# Minibinder design against a bacterial DUF6036 domain-containing protein

Target sequence: MNRYELEHIIRASGTVAEVKELIVIGSQSILGQYPDISEQIVETNKSVKITPINPGVLYMSREADIIVPGNPEKSDLIDAILGELSQFHDTFGYYAQGVDFTTATLPTNWQRRLISICNKNTNGITGLCLEVHDMLVSKLVANREKDNKYVKAAINNKLVKKEILLDRIDQTDIDDVIKENIRTKVIGIFNNE

Starting binder sequence: MTKEENAAEMLVRLLDRGPLTREQQIEILYAAYGFPEADALVVIAVAARLLRDPDYRRRLRRR

This is the structural model for those sequences.
């Protein structure tokens, strides 16, 4: 999904749900911090003179995960009207998924780091995107094969800093064994760069 | 299904959940599908027909 497609989802979701503000989580939240993610990856790799490692995984998803804070019925409406297999999905080839906060485990103070998308193309509706380190923590905790590939691609394409990511893991309320496993995995990825 | 037919079906699903003013329907069709008002009014008419005529709705979905 590109930035224009996410802005469309924000506009459509906010208008359908009659809200001015929504939260974007998951892989599409990266488009808040990196609106031109494919161009950003090319510029980073050019200055380091390395071949890109699977950069397509950072933007190939067609799903945008949307939360309407304090209104789970509005998240359900977004899912029903703009979701997978909807008429919207059939028309545009991308979709929203209306979710709640139980779908993501996040570091302390993640809300203070949200990155705003609000412009003419969102019709004045605000999409609040996860900061990239917070989003990667949620993927490390989810621990699916696709999430681990995403985290590897983000690290290898220099989108995150090791010290910040380890600090965010430490500030996440999860079991200490899981936390240490995640820390070891992240250190291993950075060491193999 | 065409972009207009998909938009009309989306609008039907919204109207099944609760009433919308004409202005709200135009705003949603612009936000989701990019229709200017003139095109949105045509889509609204198709959606109204789908709600009134279950046989028309069944024929459309069998395509």
């Amino acid at each position: 999904m590109n930035r224009y497609e996410l802005e469309h989802i924000i506009r459509a979701s906010g208008t359908v749900a009659e809200v001015k503000e929504l939260i974007v989580i998951g892989s599409q939240s990266i488009l808040g911090q990196y609106p031109d993610i494919s161009e950003q990856i090319v510029e980073t790799n050019k200055s380091v003179k390395i071949t890109p490692i699977n950069p397509g995984v950072l933007y190939m998803s067609r799903e945008a995960d949307i939360i309407v804070p304090g209104n789970p019925e509005k998240s359900d409406l977004i899912d029903a009207i703009l979701g997978e297999l909807s008429q919207f999905h059939d028309t545009f080839g991308y979709y929203a998924q209306g979710v709640d906060f139980t779908t993501a485990t996040l570091p302390t103070n993640w809300q203070r780091r949200l990155i705003s998308i609000c412009n003419k193309n969102t019709n004045g509706i605000t999409g609040l995107c996860l900061e990239v380190h917070d989003m990667l923590v949620s993927k490390l905790v989810a621990n699916r094969e696709k999430d681990n590939k995403y985290v590897k691609a983000a690290i290898n394409n220099k989108l995150v800093k090791k010290e910040i990511l380890l600090d965010r893991i430490d500030q996440t309320d999860i079991d200490d064994v899981i936390k240490e496993n995640i820390r070891t995995k992240v250190i291993g990825i950075f060491n193999n760069e | 299904m065409t972009k207009e037919e998909n938009a009309a079906e989306m609008l039907v699903r919204l109207l099944d959940r609760g009433p919308l003013t004409r202005e709200q329907q135009i705003e949603i069709l612009y936000a989701a599908y990019g229709f200017p008002e003139a095109d949105a009014l045509v889509v609204i008419a198709v959606a109204a027909r789908l709600l009134r005529d279950p046989d028309y709705r069944r024929r459309l979905r069998r395509r």

Every structure and every effect on binding described here was predicted by computation, not measured.

## Round 1: A31Y

A31, in the binder's second helix, rested against target R11 and T15 and made a backbone hydrogen bond to R11. Replacing it with tyrosine is expected to reduce affinity, so the starting design remained the parent.

Y31 kept the backbone bond and the T15 contact, and it reached target N123 with both packing and a hydrogen bond. However, it no longer packed against R11, and the contact with target F88 passed from binder A32 to Y33. The ring probably disturbed a close fit that alanine had allowed, at a cost the new bond could not repay.

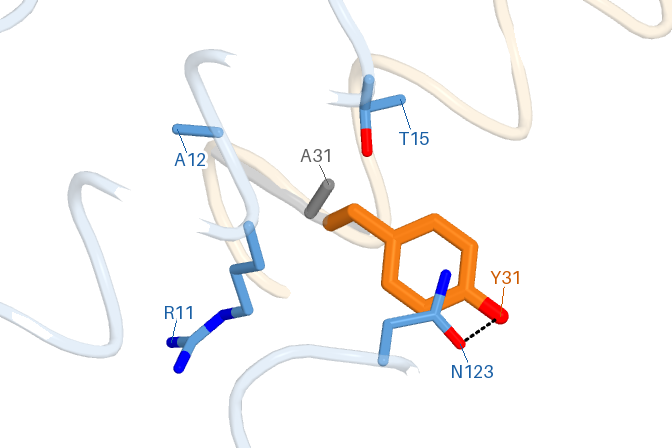
A31Y beside target R11, A12, T15 and N123, with the old side chain in gray, the new one in orange and target residues in blue. In every panel, a dashed line is a polar contact in that particular model; the discussion ignores those that don't recur across predictions.

## Round 2: N6T

In the first helix, binder N6 lay against target Q87 and formed hydrogen bonds with D90 and T91. The swap to threonine is expected to reduce affinity and was dropped.

T6 retained only the packing on Q87. Elsewhere in the binder, K3 lost contact with target T91 and Y33 lost its bond to the F88 backbone, while I28 gained a contact with T15. Threonine is polar, but its short, branched side chain apparently could not stand in for the asparagine amide.

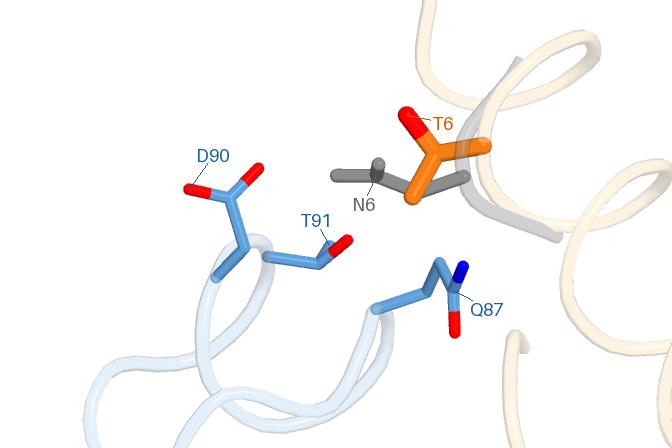
N6T with target Q87, D90 and T91.

## Round 3: Y33F

Binder Y33, in the second helix, packed against target T91 and F92 and hydrogen-bonded to the backbone of Q87 and F88. Phenylalanine here is expected to enhance affinity, and this variant became the parent.

F33 kept the packing on T91 and F92 but, lacking the hydroxyl, gave up the hydrogen bonds. The contacts alone did not explain the gain. One possibility is that the ring supplied the useful interaction, while taking the hydroxyl out of water cost more than its bonds returned.

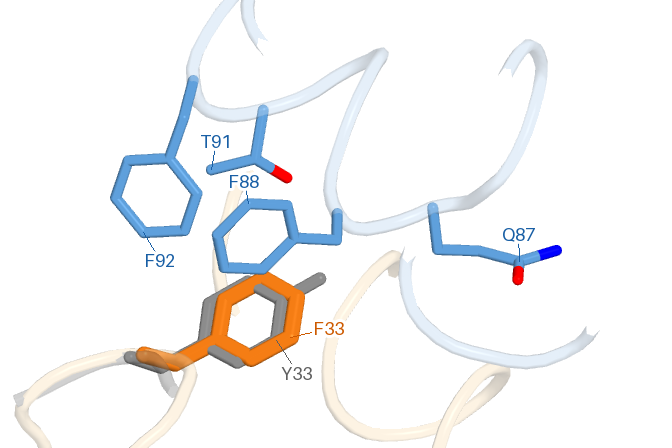
Y33F among target Q87, F88, T91 and F92.

## Round 4: M1G

M1, at the binder's N-terminus, only grazed target D90. With glycine in its place, affinity is expected to stay about the same, and the parent was retained.

G1 made similarly faint contact with D90, suggesting that the methionine side chain had added little to the interface.

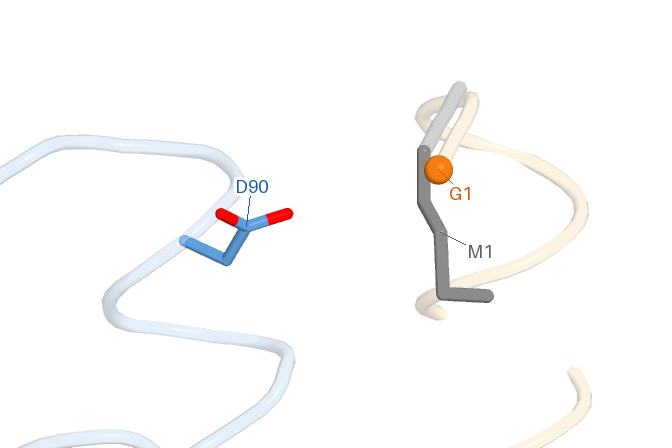
M1G near target D90.

## Round 5: A32R

Binder A32, in the second helix, sat against target F88 and made a backbone hydrogen bond to H8. Arginine at this position is expected to reduce affinity greatly, and it was not carried forward.

The variant could not be placed on the target with confidence, so no new contacts could be assigned. Most likely, a space that suited a methyl group next to an aromatic ring could not take a long, charged side chain. This swap did not separate the effect of size from that of charge.

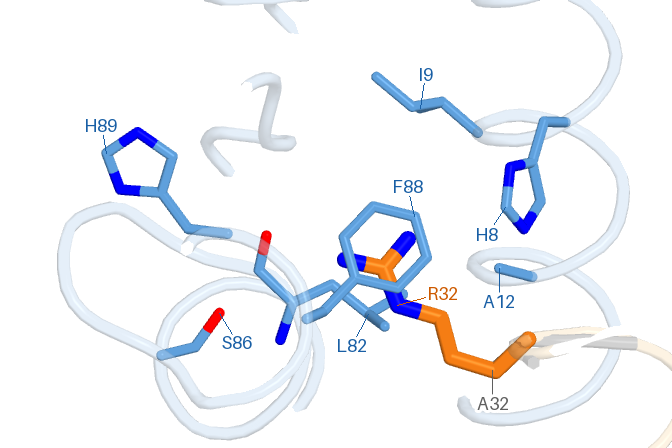
A32R, with the variant overlaid on the earlier design's pose, among target H8, I9, A12, L82, S86, F88 and H89.

## Round 6: N6L

In the current parent, binder N6 packed against target Q87 and D90 and still hydrogen-bonded to D90 and T91. Changing it to leucine is expected to reduce affinity, so the asparagine stayed.

L6 touched Q87, D90 and T91 but could not form side-chain hydrogen bonds, and binder K3 again lost its contact with T91. Leucine is close to asparagine in size, so filling the space seemed insufficient. Together with N6T, this suggested that the site favored a polar group placed to reach D90 and T91.

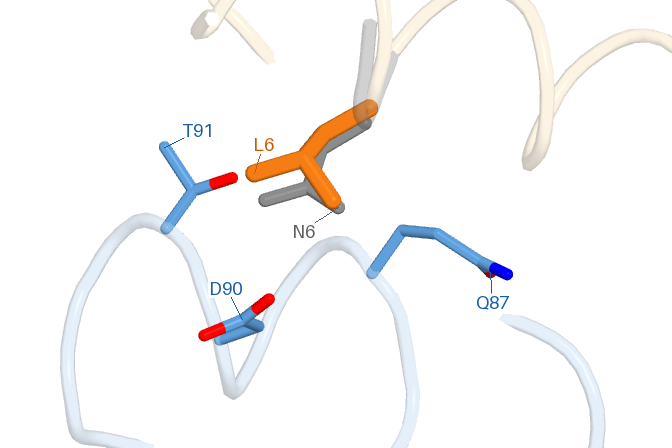
N6L with target Q87, D90 and T91.

## Round 7: Y30W

Y30, in the binder's second helix, made only slight contact with target R11. The swap to tryptophan is expected to enhance affinity, and it joined Y33F in the new parent.

W30 packed against both R11 and N123, and binder E27 gained a contact with target T15. The broader indole ring probably covered surface that tyrosine had scarcely reached, and such rings are good partners for arginine side chains. Unlike Y31 in round 1, W30 reached N123 while leaving the small A31 in place.

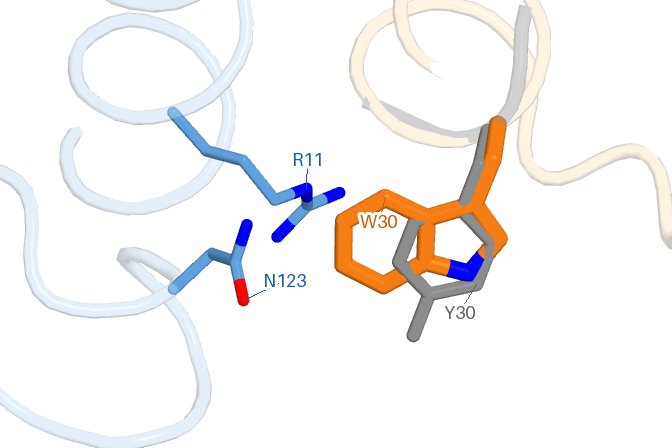
Y30W beside target R11 and N123.

## Round 8: R13E

Binder R13, in the first helix, had hydrogen-bonded to the backbone of target A80 in the starting design, but in this parent it merely brushed I81 and Q87. Reversing its charge with glutamate is expected to leave affinity essentially unchanged. The parent kept R13.

E13 had only marginal contact with A80, I81 and Q87. Neither side chain was firmly engaged in this comparison, which may explain why the charge mattered so little.

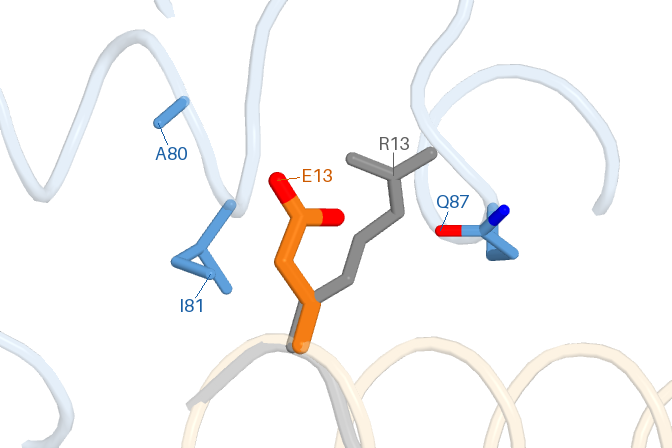
R13E near target A80, I81 and Q87.

## Round 9: Q24R

Q24, in the binder's second helix, formed a hydrogen bond with E18 in a target loop. An arginine here is expected to enhance affinity, and Q24R was added to the parent.

R24 packed against E18, formed a salt bridge with it and hydrogen-bonded to the backbone of target T15 and V16. The longer, positively charged side chain could pair with the carboxylate while also donating to backbone carbonyls at the end of a target helix. That combination was the likely source of the gain.

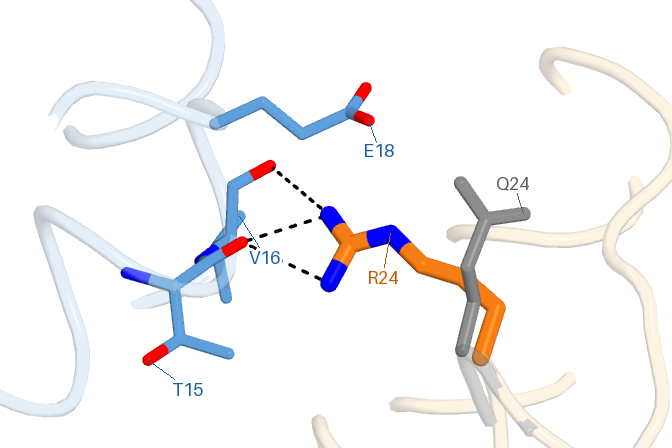
Q24R with target T15, V16 and E18.

## Round 10: E27Q

Binder E27, about a turn further along the same helix, lay against target T15. No appreciable change in affinity is expected from swapping it for glutamine, and the parent stood.

Q27 packed on T15 as well. The contact apparently relied on the shape the two side chains share rather than on a negative charge.

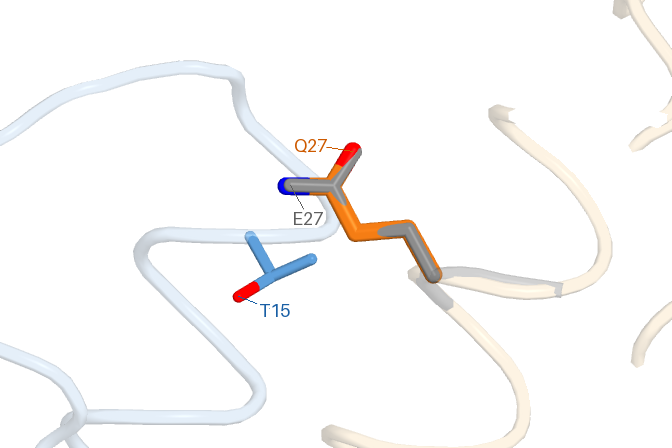
E27Q against target T15.

## Round 11: R22E

R22, early in the binder's second helix, had no stable contact with the target. Glutamate in its place is expected to have little effect on affinity, so R22 was kept.

E22 did not engage the target either. With no partner across the interface, the position seemed to tolerate either charge.

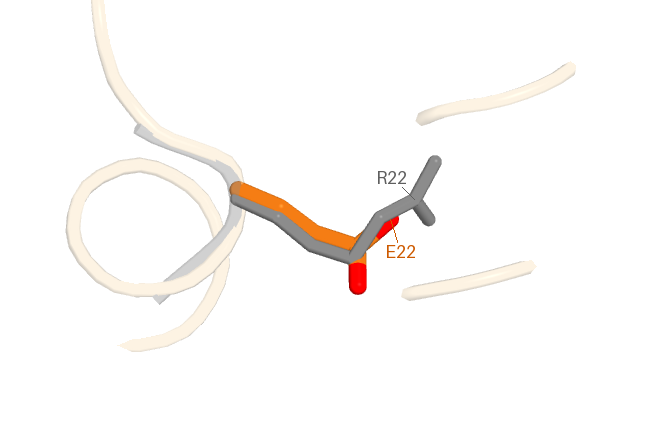
R22E, with no target residue close enough to be drawn.

## Round 12: T2S

Binder T2, in the loop leading into the first helix, made no lasting contact with the target. The serine variant is expected to match the parent in affinity and was not adopted.

S2 also stayed clear of the target. Both residues can cap the start of a helix, so removing a methyl group probably changed little.

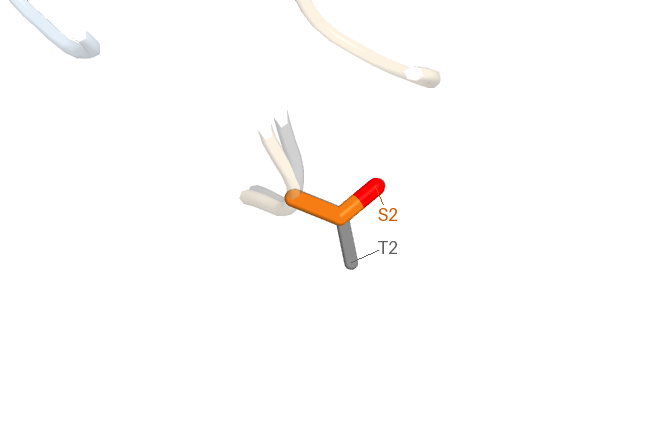
T2S, with no target residue within drawing range.

## Round 13: D55E

D55 sat in the binder's fourth helix, outside the interface. Lengthening it to glutamate is expected to make no real difference to affinity, and the parent was left as it was.

E55 likewise found no steady partner on the target. A neutral result was consistent with a swap that preserved charge away from the binding face.

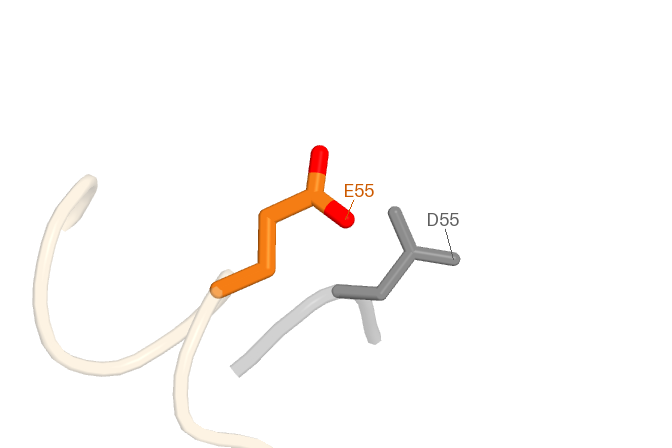
D55E, with the old binder overlaid on the new pose and no target residue close enough to be drawn.

## Round 14: M10H

Binder M10, in the first helix, packed against target I81. A sharp reduction in affinity is expected with histidine at this position, and the swap was discarded.

H10 only skimmed I81, L82 and Q87, and binder R13 lost the hydrogen bond it made to the A80 backbone in this parent. Methionine is flexible and nonpolar, which suits an isoleucine surface. The shorter, more rigid and more polar histidine probably could not reproduce that fit, and the loosening may have spread to R13 a turn away.

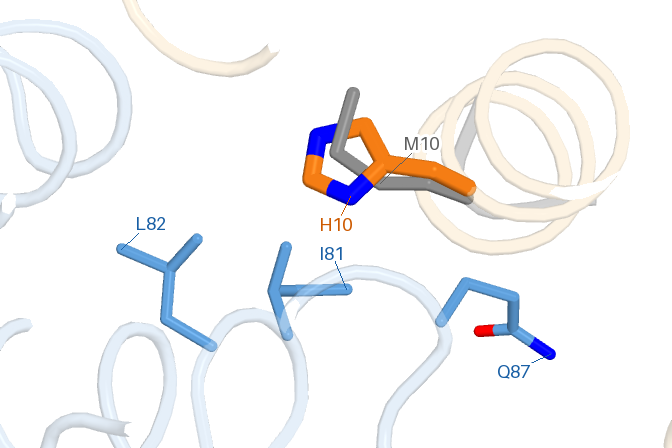
M10H near target I81, L82 and Q87.

## Round 15: P36S

P36, in the binder loop after the second helix, had no persistent contact with the target. With serine there, affinity is expected to remain much the same, so the proline stayed.

S36 made no steady contact either. The predicted interface did not appear to depend on proline's rigidity in this loop.

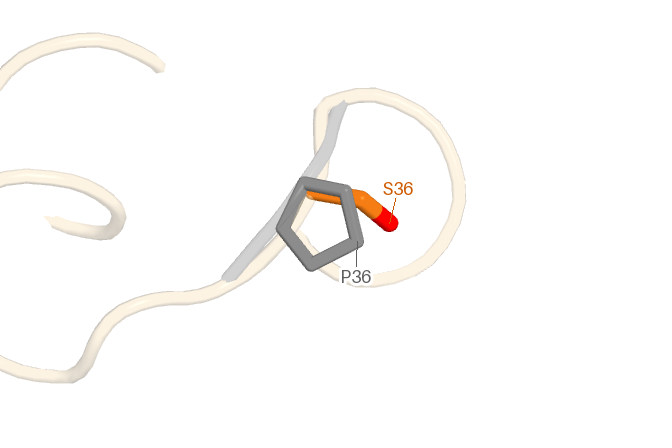
P36S, with no target residue near enough to be shown.

## The final design

The best design was the parent established in round 9, carrying Y33F, Y30W and Q24R. Its interface was predicted with confidence, and its affinity is expected to be greatly enhanced over that of the starting design.

Final binder sequence: MTKEENAAEMLVRLLDRGPLTRERQIEILWAAFGFPEADALVVIAVAARLLRDPDYRRRLRRR

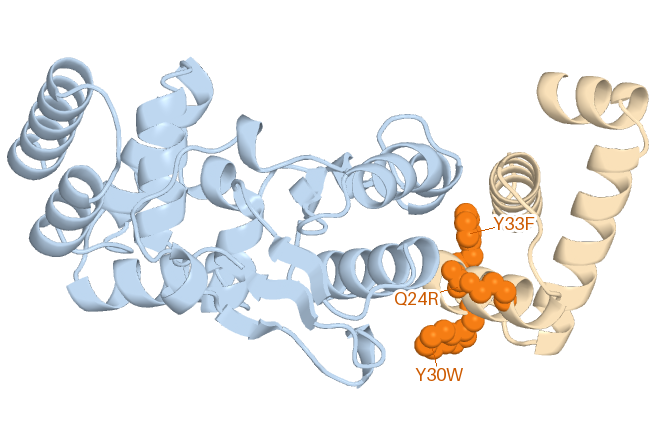
The whole final complex, with the target in pale blue, the binder in pale orange and the side chains that differ from the start as orange spheres.

## What the target wants from a binder

The predictions favored an interface carried by the binder's first two helices. On the first, they favored a flexible, nonpolar M10 against target I81 and the amide of N6 bonding to target D90 and T91. Binder K3, E9, L14 and R17 also touched the target, at T91, Q87, I81 and L77 respectively, but were never varied.

On the second helix, they favored a long, positive R24 at target E18 and the T15 and V16 backbone, a broad aromatic W30 against R11 and N123, and a ring without a hydroxyl, F33, against T91 and F92. Between the rings, small alanines were preferred at binder positions 31 and 32, which lay against target R11 and T15 and against F88, and made backbone bonds to R11 and H8.

The swaps most strongly disfavored were arginine at binder position 32 and histidine at 10, followed by tyrosine at 31 and threonine or leucine at 6. Those tried at 1, 2, 13, 22, 27, 36 and 55 made little predicted difference. Overall, the predictions favored adding reach where a suitable target partner was available, while avoiding bulk at the closely fitted alanines and preserving nonpolar packing on I81.